Researcher: A binder at this site has to cover nonpolar side chains set among glutamates and arginines, whose charges are costly to bury without a partner. The target is a response regulator with CheY-like receiver, AAA-type ATPase and DNA-binding domains, and the binder is a nanobody, numbered sequentially along its chain.

The target segment is: MHLLVVEDDDIVRMLMVEVLDELGYKAIEAQDATSALRILEDPGQPLALLMTDVGLPDMRGEELAARARVLRPLLPVLFASGYAESLNVPEGMHMIGKPFSIEQLRDKVVGILGTP

The starting nanobody is: EVQLVESGGGVVQPGGSLRLSCAASGFTSNNNPAAWYRQAAGIERELIASIFGDGDITYVDSVKGRFTISRDNSENTMYLQMNSLRAEDTGLYYCARADFGYGDWFYWGQGTLVTVSS

Structure prediction before any mutation:
């Protein structure tokens, strides 16, 4: 089961990937929206979740999520945000506040995907 | 009221052409991310082409060089020009559009039927 992790901070991204690996998921990394879109556009790459920072260097995470929904209409999205925003989050979209603990990330991902 | 309305489907011989239209109304913007999908009998809808607000366009390999997606933002209409049609292109064609600034954020049209037969 592959998850796409989009985060421009190398240290934060490494920590997210390590947590997901400990949970038994395989993470595919992207540093920006452009790189993430190349992966999202690849029909040979299955994905179970898009996990994206809201504040990416080249594009807002909301715009990335809108494009991802057009490319993969069933792909759930988890936003990581440094502060709560009054977003109208539709079905299939989720949020986690930064900073988050290993348990908070685990619980959120299991809540979206279910237990294997 | 958000609406997507497809038109332009029909019956055409192999090698022929059709132009599909997707007229949009009620969206917060005229350049939202949008796409064409098709559904053959017994198969889930498949993405065939997408267009984004910055002009970025994608196609699946099976339609590259034959299909062209485009958009007229002044008419709030997206198009799919389909050339060199094949029997395997037969199906129900849907437009889809995303809009985070509105209700359900993701919308489908009702579909327009394309039949390619000799």
């Amino acid at each position: 089961m592959h998850l796409l992790v989009v985060e421009d901070d190398d240290i934060v991204r490494m920590l997210m990937v390590e947590v997901l690996d400990e949970l038994g998921y395989k993470a595919i990394e992207a540093q920006d929206a452009t790189s993430a879109l190349r992966i999202l556009e690849d029909p040979g790459q299955p994905l179970a979740l898009l996990m994206t920072d809201v504040g990416l260097p080249d594009m807002r995470g909301e715009e990335l999520a809108a494009r991802a929904r057009v490319l993969r209409p069933l792909l759930p999205v988890l936003f990581a945000s440094g502060y709560a925003e009054s977003l109208n989050v539709p079905e299939g979209m989720h949020m986690i506040g930064k900073p988050f603990s290993i348990e908070q990330l685990r619980d959120k991902v299991v809540g979206i995907l279910g237990t294997p | 009221e958000v609406q997507l309305v497809e038109s332009g489907g029909g019956v055409v011989q192999p090698g022929g052409s059709l132009r599909l239209s997707c007229a949009a109304s009620g969206f917060t913007s005229n350049n939202n991310p949008a796409a064409w999908y098709r559904q053959a009998a017994g198969i889930e809808r498949e993405l065939i082409a997408s267009i984004f607000g910055d002009g970025d366009i994608t196609y699946v390999d099976s339609v590259k060089g034959r299909f062209t997606i485009s958009r007229d933002n002044s008419e709030n209409t997206m198009y799919l020009q389909m050339n060199s049609l094949r029997a395997e292109d037969t199906g129900l064609y849907y437009c889809a559009r995303a809009d985070f600034g509105y209700g359900d954020w993701f919308y489908w049209g009702q579909g327009t039927l394309v039949t390619v037969s000799s």

Modeller: Every structure and binding outcome here is a prediction from modelled complexes, not a measurement. The starting nanobody meets a largely helical surface through all three CDR loops and some framework residues. It is our first baseline, and any design that beats the baseline replaces it.

Researcher: What does Asp54→Phe + Phe100→Tyr + Phe106→Tyr do?

Modeller: Computed binding goes down. Asp54 in CDR2 forms a salt bridge with target Arg67, which phenylalanine cannot keep. In CDR3, Phe100 lies against target Glu62, Ala65 and Met93, and Phe106 against target Arg69, Val70 and Pro73. The variant has no reliable placement, so the lost charge is only one possible cause.

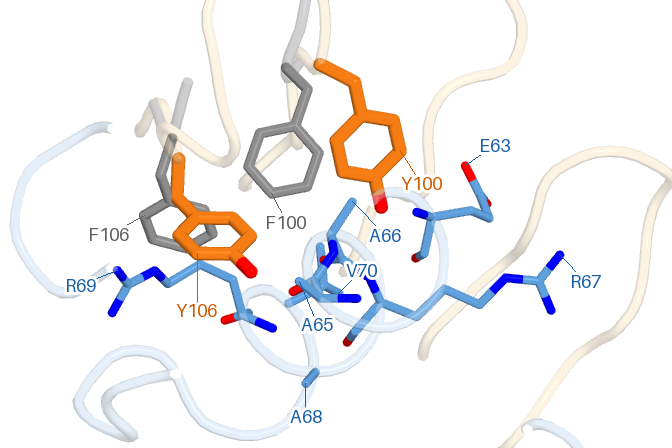
Phe100→Tyr + Phe106→Tyr overlaid on the baseline pose, with old side chains gray, new ones orange, and target residues, including Ala65, Arg69 and Val70, blue. Here and below, any dashes link polar atoms that lie close in one sampled model; the text counts only contacts that most of the models share.

Researcher: And Gly101→Ala + Trp105→Tyr + Phe106→Leu, all in CDR3?

Modeller: This takes computed binding down, leaving the pose uncertain. Gly101 has no stable contact, but Trp105 rests on target Pro90 and Met93. Shrinking both it and Phe106 may leave too much nonpolar surface uncovered.

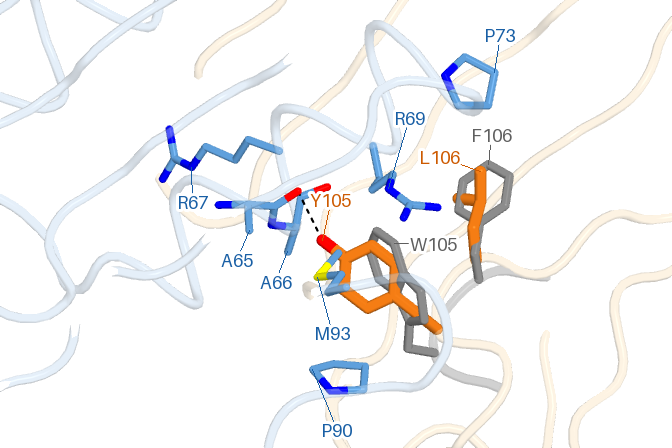
Trp105→Tyr + Phe106→Leu near target Arg69, Pro73, Pro90 and Met93.

Researcher: What about Pro33→Asn + Phe106→Leu?

Modeller: Computed binding goes up, making this the baseline. In CDR1, Pro33 touches target Ala66, Arg67 and Val70, whereas Asn33 hydrogen-bonds to target Glu63. Leu106 keeps the phenylalanine's partners. Binder Asp56 also stops crowding the like-charged target Glu41, while binder Ala98 eases away from target Ala66. The hydrogen bond and reduced repulsion plausibly help, though neither substitution is isolated.

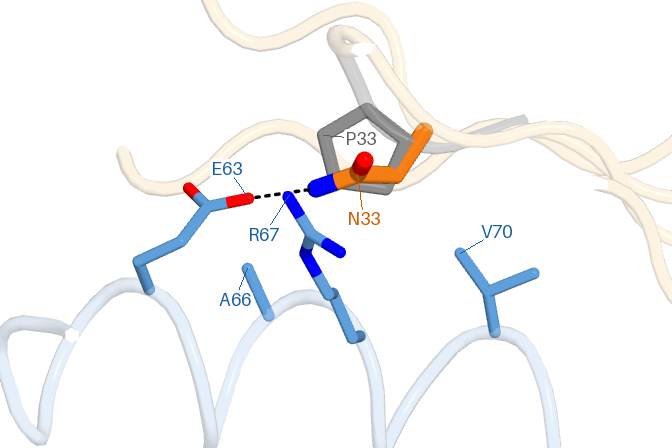
Pro33→Asn beside target Glu63, Ala66, Arg67 and Val70.

Researcher: How does Ala35→Tyr + Ala98→Met + Gly103→Lys fare?

Modeller: Computed binding falls sharply, with no dependable pose. Ala35 in CDR1 grazes target Val70, Ala98 in CDR3 grazes target Ala66 and Val70, and Gly103 has no steady partner. The alanines may occupy spaces too tight for larger side chains.

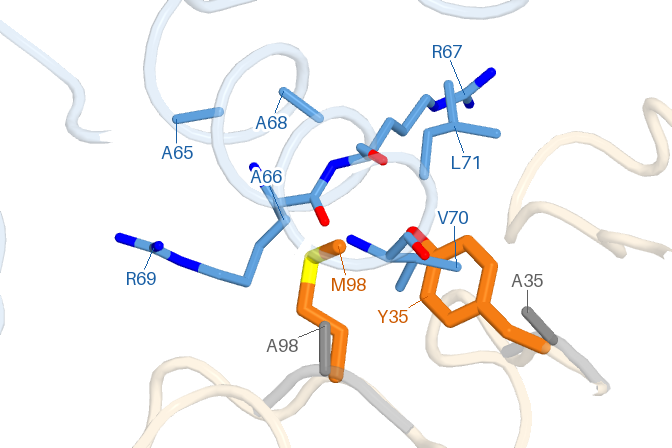
Ala35→Tyr + Ala98→Met overlaid near target Ala66, Val70 and Leu71.

Researcher: And Phe100→Arg alone?

Modeller: It sends computed binding up and joins the baseline. Phe100 at this stage contacts target Glu62, Pro90 and Met93. Arg100 instead lies along target Glu62 and Ala66 and forms a salt bridge with Glu63. A long, positive side chain seems well matched to this acidic patch.

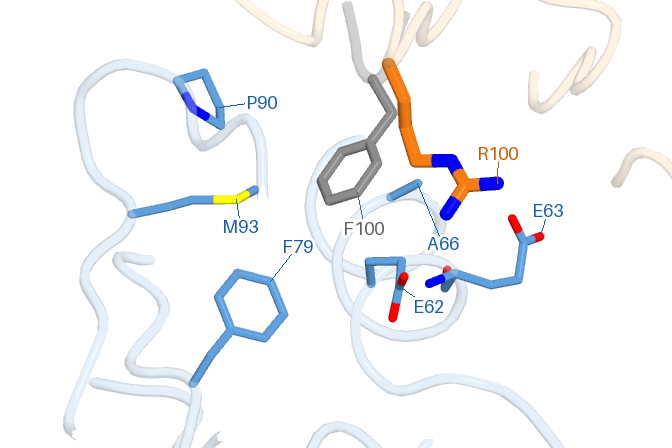
Phe100→Arg among target Glu62, Glu63, Ala66, Pro90 and Met93.

Researcher: What happens with Arg100→Lys + Leu106→Pro?

Modeller: Computed binding goes far down, and the new contacts are unclear. Lysine keeps the charge but may not reproduce arginine's bridge to target Glu63. Proline could distort CDR3 where Leu106 meets target Arg69, Val70 and Pro73. Either or both could be responsible.

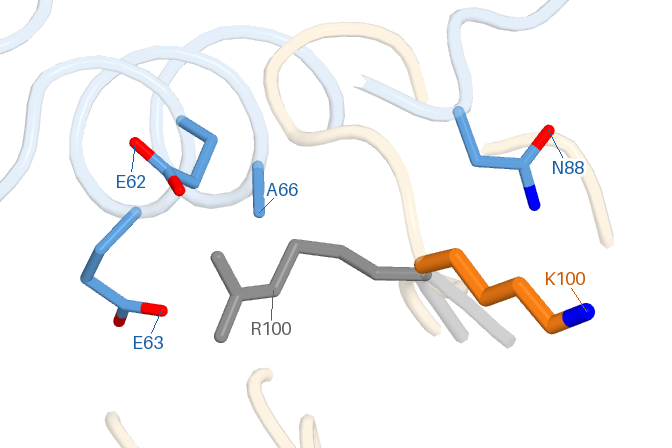
Arg100→Lys overlaid near target Glu62, Glu63 and Ala66.

Researcher: What about Phe52→Tyr in CDR2?

Modeller: There is a large drop in computed binding. Phe52 sits against target Arg67 and Leu71, while the tyrosine variant cannot be placed reliably. The only addition is a hydroxyl, which may lack room or a hydrogen-bond partner.

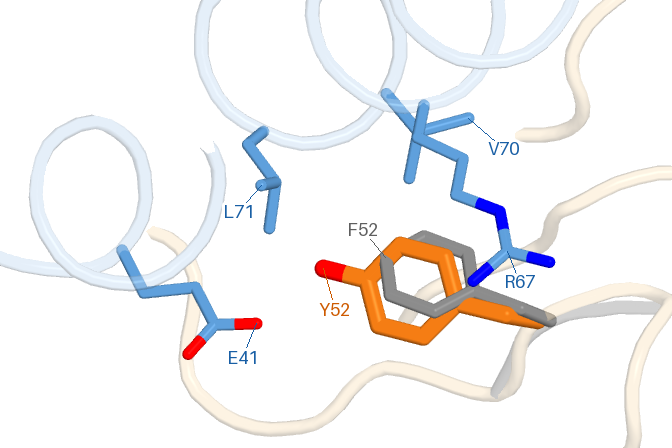
Phe52→Tyr overlaid near target Glu41, Arg67 and Leu71.

Researcher: And Asn33→Gln?

Modeller: Computed binding goes down steeply, with no settled pose. Glutamine keeps the amide but adds a methylene, suggesting that the hydrogen bond to target Glu63 depends on asparagine's shorter reach.

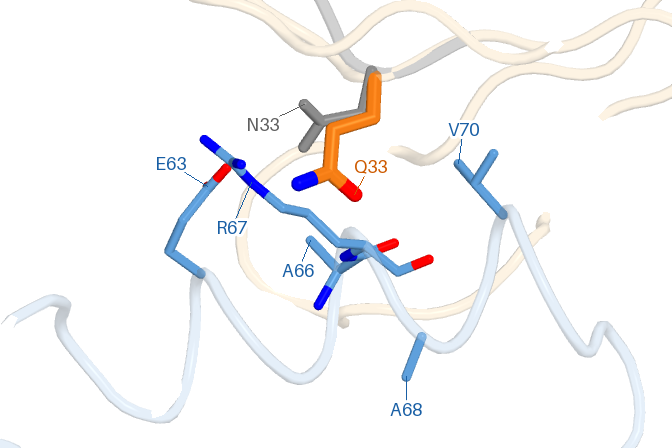
Asn33→Gln overlaid near target Glu63, Ala66 and Arg67.

Researcher: How about Phe52→Lys?

Modeller: That lowers computed binding greatly and leaves the complex ill defined. A flexible cation replaces the ring that covers target Leu71, and it may also repel target Arg67.

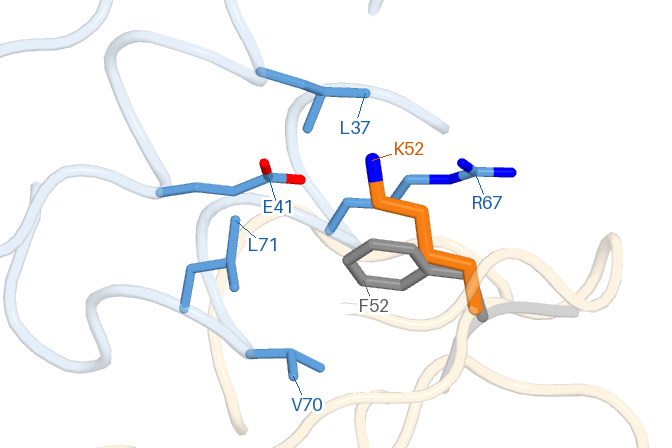
Phe52→Lys overlaid near target Glu41, Arg67 and Leu71.

Researcher: What does Leu106→Asp do?

Modeller: Computed binding goes far down, without a clear pose. Target Arg69 might look like a partner for aspartate, but leucine also covers target Val70 and Pro73. A short carboxylate probably covers them poorly and is costly to strip of water.

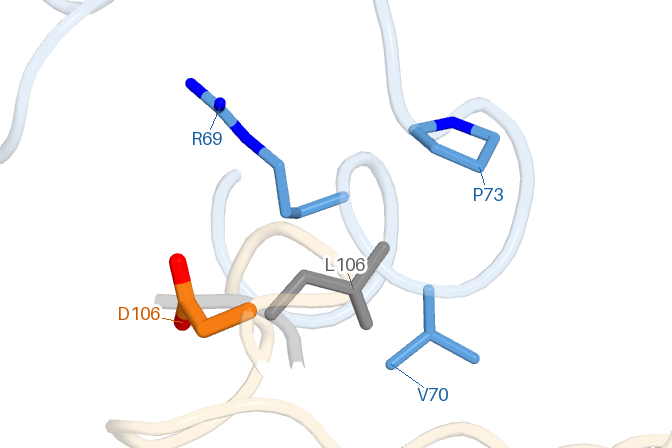
Leu106→Asp overlaid near target Arg69, Val70 and Pro73.

Researcher: And Phe52→Asp + Thr58→Leu + Trp105→Ser?

Modeller: Together they bring computed binding down heavily. In the baseline, Trp105 spans target Glu62, Ala65, Ala66, Phe79, Pro90 and Met93, Phe52 meets target Arg67 and Leu71, and Thr58 in CDR2 touches target Glu41. The variant's contacts are uncertain, but losing both aromatic side chains probably removes much of the packing.

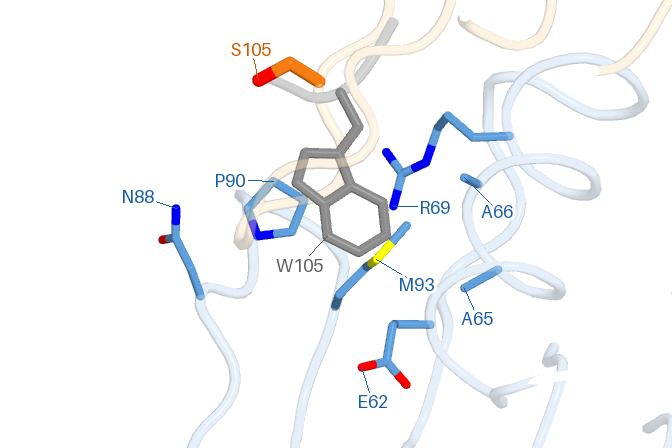
Trp105→Ser overlaid near target Glu62, Ala65, Pro90 and Met93.

Researcher: What about Asn33→Arg?

Modeller: Computed binding drops a long way, and no trustworthy pose emerges. Arginine could in principle pair with target Glu63, asparagine's partner. As with glutamine, though, the longer side chain may not fit against the helix.

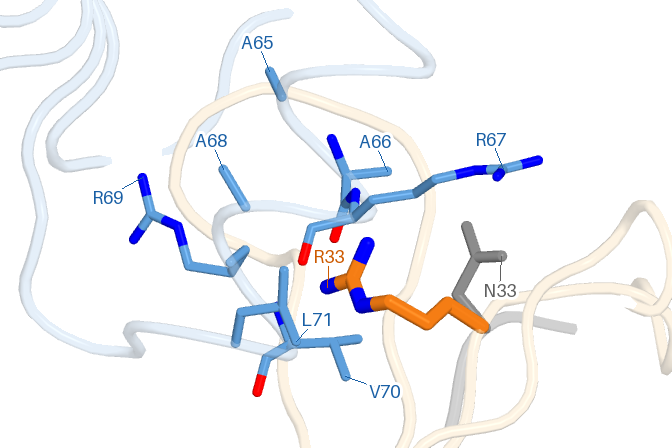
Asn33→Arg overlaid near target Ala66, Arg67 and Val70.

Researcher: How does Arg100→Tyr + Gly103→Asn + Leu106→Phe fare?

Modeller: Computed binding goes up, and all three enter the baseline. Tyr100 gives up the salt bridge but lies against target Glu62 and Glu63. Asn103, like glycine, only brushes target Pro90, and Phe106 keeps leucine's partners. Elsewhere, binder Ala98 settles onto target Ala66, binder Asn31 loses a hydrogen bond to target Glu63, and binder Trp105 leaves target Ala65 and Ala66. The rings may fill the interface better, but these mixed changes single out no cause.

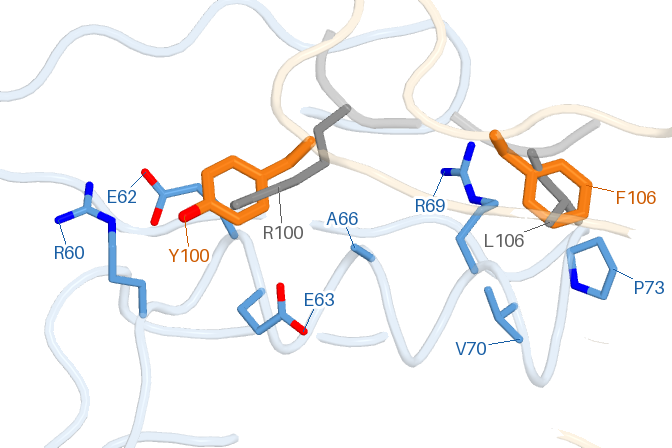
Arg100→Tyr + Leu106→Phe near target Glu62, Glu63, Arg69 and Pro73.

Researcher: And Ser50→Ile + Ala98→Trp + Trp105→Tyr?

Modeller: Computed binding goes down sharply, with the placement unresolved. Ser50 in CDR2 skims target Val70 and Leu71, and Ala98 abuts target Ala66, so enlarging them may cause clashes. Tyrosine also offers less surface where Trp105 meets target Glu62, Phe79, Pro90 and Met93.

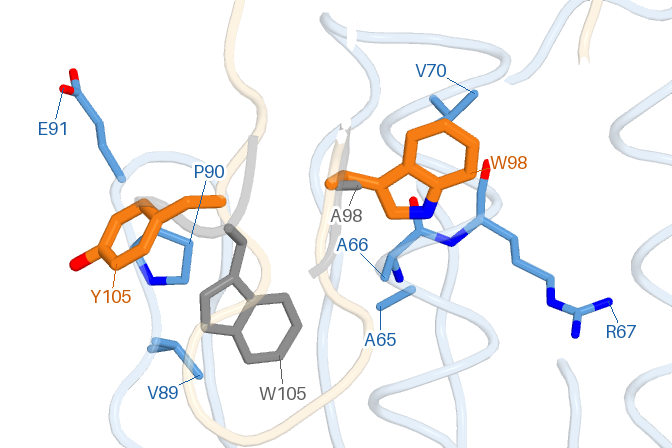
Ala98→Trp + Trp105→Tyr overlaid near target Ala66, Val70 and Pro90.

Researcher: What happens with Ile57→Thr + Tyr102→Glu + Asn103→Gly?

Modeller: This design moves computed binding up and becomes the baseline. Positions 57 in CDR2 and 102 in CDR3 have no persistent target contact before or after. Gly103 loses asparagine's faint touch on target Pro90, and binder Phe106 loses target Val70. The contacts do not explain the gain.

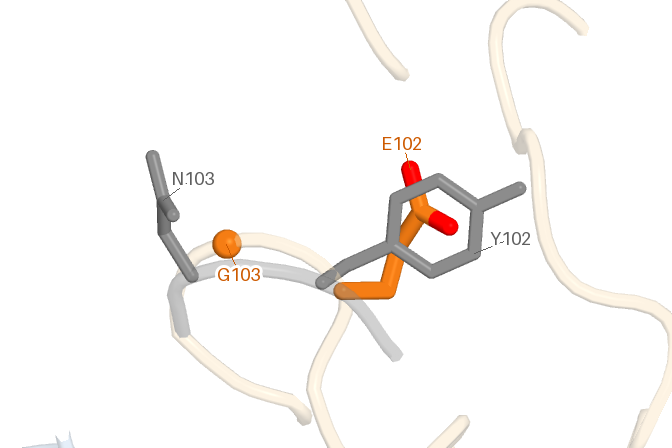
Tyr102→Glu + Asn103→Gly, with no target residue close enough to draw.

Researcher: What about Arg97→Thr + Ala98→Lys in CDR3?

Modeller: Computed binding falls steeply, and the pose is doubtful. Arg97 only grazes target Val70, though it might support the loop. Lysine puts length and charge where alanine meets target Ala66. Every design enlarging position 98 does much worse, but always with other substitutions alongside.

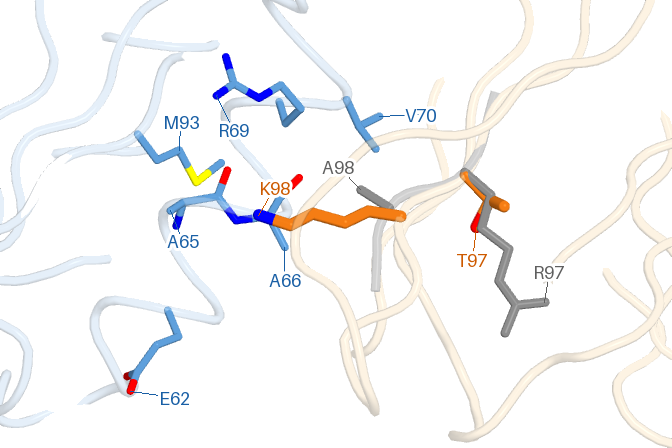
Arg97→Thr + Ala98→Lys overlaid near target Ala66, Arg69 and Val70.

Researcher: And Asn33→Gly + Ser50→Leu + Phe106→Asn?

Modeller: The result is a large fall in computed binding, without a credible pose. Glycine removes the side chain that bonds to target Glu63, leucine may crowd target Val70 and Leu71, and asparagine replaces the ring against target Arg69 and Pro73. Their effects cannot be separated.

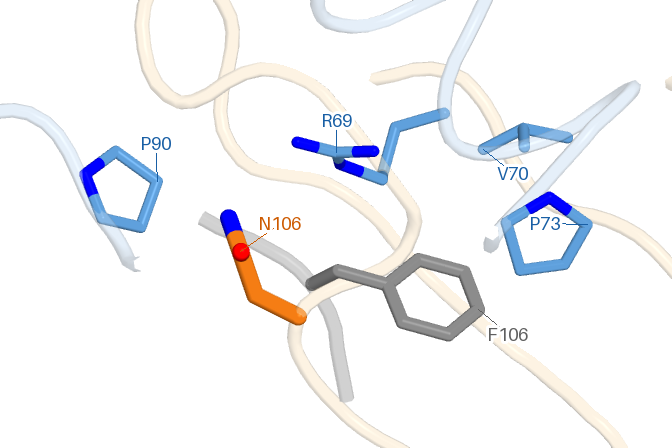
Phe106→Asn overlaid near target Arg69, Val70 and Pro73.

Researcher: What does Trp105→Tyr do alone?

Modeller: It drives computed binding far down and leaves the new contacts undetermined. An aromatic ring is apparently not enough: reaching across target Glu62, Phe79, Pro90 and Met93 seems to require tryptophan's broader indole.

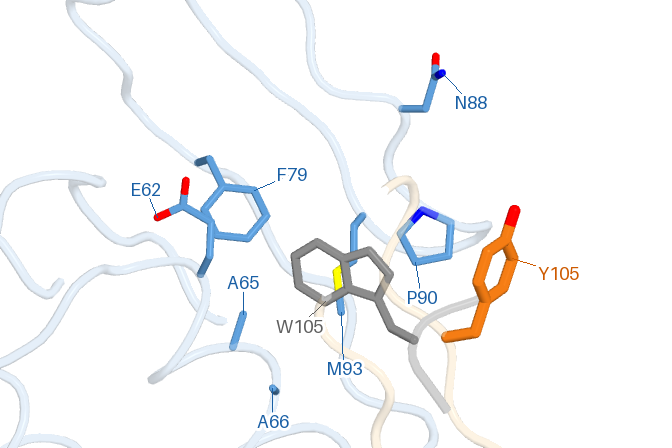
Trp105→Tyr overlaid near target Glu62, Phe79, Pro90 and Met93.

Researcher: And Phe106→Asp?

Modeller: Computed binding goes down greatly, with no reliable arrangement. This echoes Leu106→Asp and suggests that target Arg69 and Pro73 serve here as a surface for nonpolar packing, despite the arginine's charge.

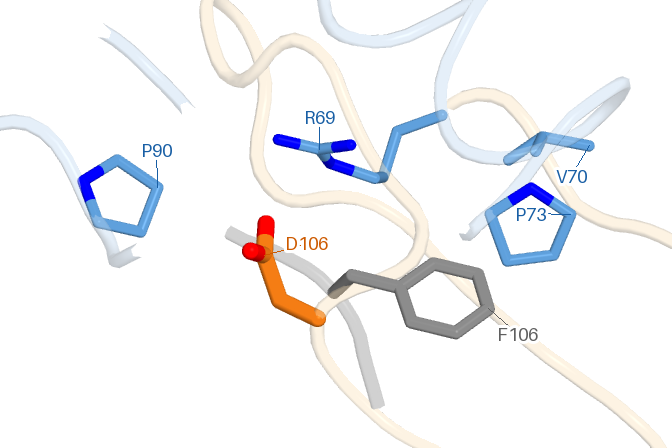
Phe106→Asp overlaid near target Arg69, Val70 and Pro73.

Researcher: Which design is best overall?

Modeller: The one produced by Ile57→Thr + Tyr102→Glu + Asn103→Gly. Its net difference from the start is Pro33→Asn + Ile57→Thr + Phe100→Tyr + Tyr102→Glu. Its computed binding is far above the start's, and its interface is confidently predicted.

Its sequence is: EVQLVESGGGVVQPGGSLRLSCAASGFTSNNNNAAWYRQAAGIERELIASIFGDGDTTYVDSVKGRFTISRDNSENTMYLQMNSLRAEDTGLYYCARADYGEGDWFYWGQGTLVTVSS

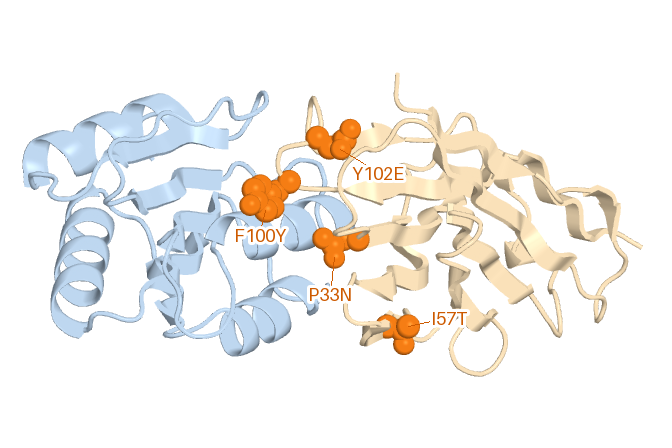
The whole final complex, with the target pale blue, the binder pale orange and side chains that differ from the start as orange spheres.

Researcher: What does this target want from a binder?

Modeller: The predictions favor Trp105 across target Phe79, Pro90 and Met93, Phe52 against target Arg67 and Leu71, and a nonpolar phenylalanine or leucine at 106 against target Arg69 and Pro73. On the acidic side, they favor a compact Asn33 bonding to target Glu63, and arginine or tyrosine at 100 beside target Glu62.

The best design also keeps Asp54's salt bridge to target Arg67 and Thr58 against target Glu41. From the framework, Tyr37 hydrogen-bonds to the target backbone at Val70 and Leu71, while Leu47 and Trp108 cover target Leu71 and Pro73, respectively. None of these is varied alone.

The predictions argue against longer side chains at 33, a hydroxyl or charge at 52, smaller residues at 105 and aspartate at 106, and less certainly against bulk at 35, 50 and 98. A nearby opposite charge does not appear to rescue a side chain that fits poorly.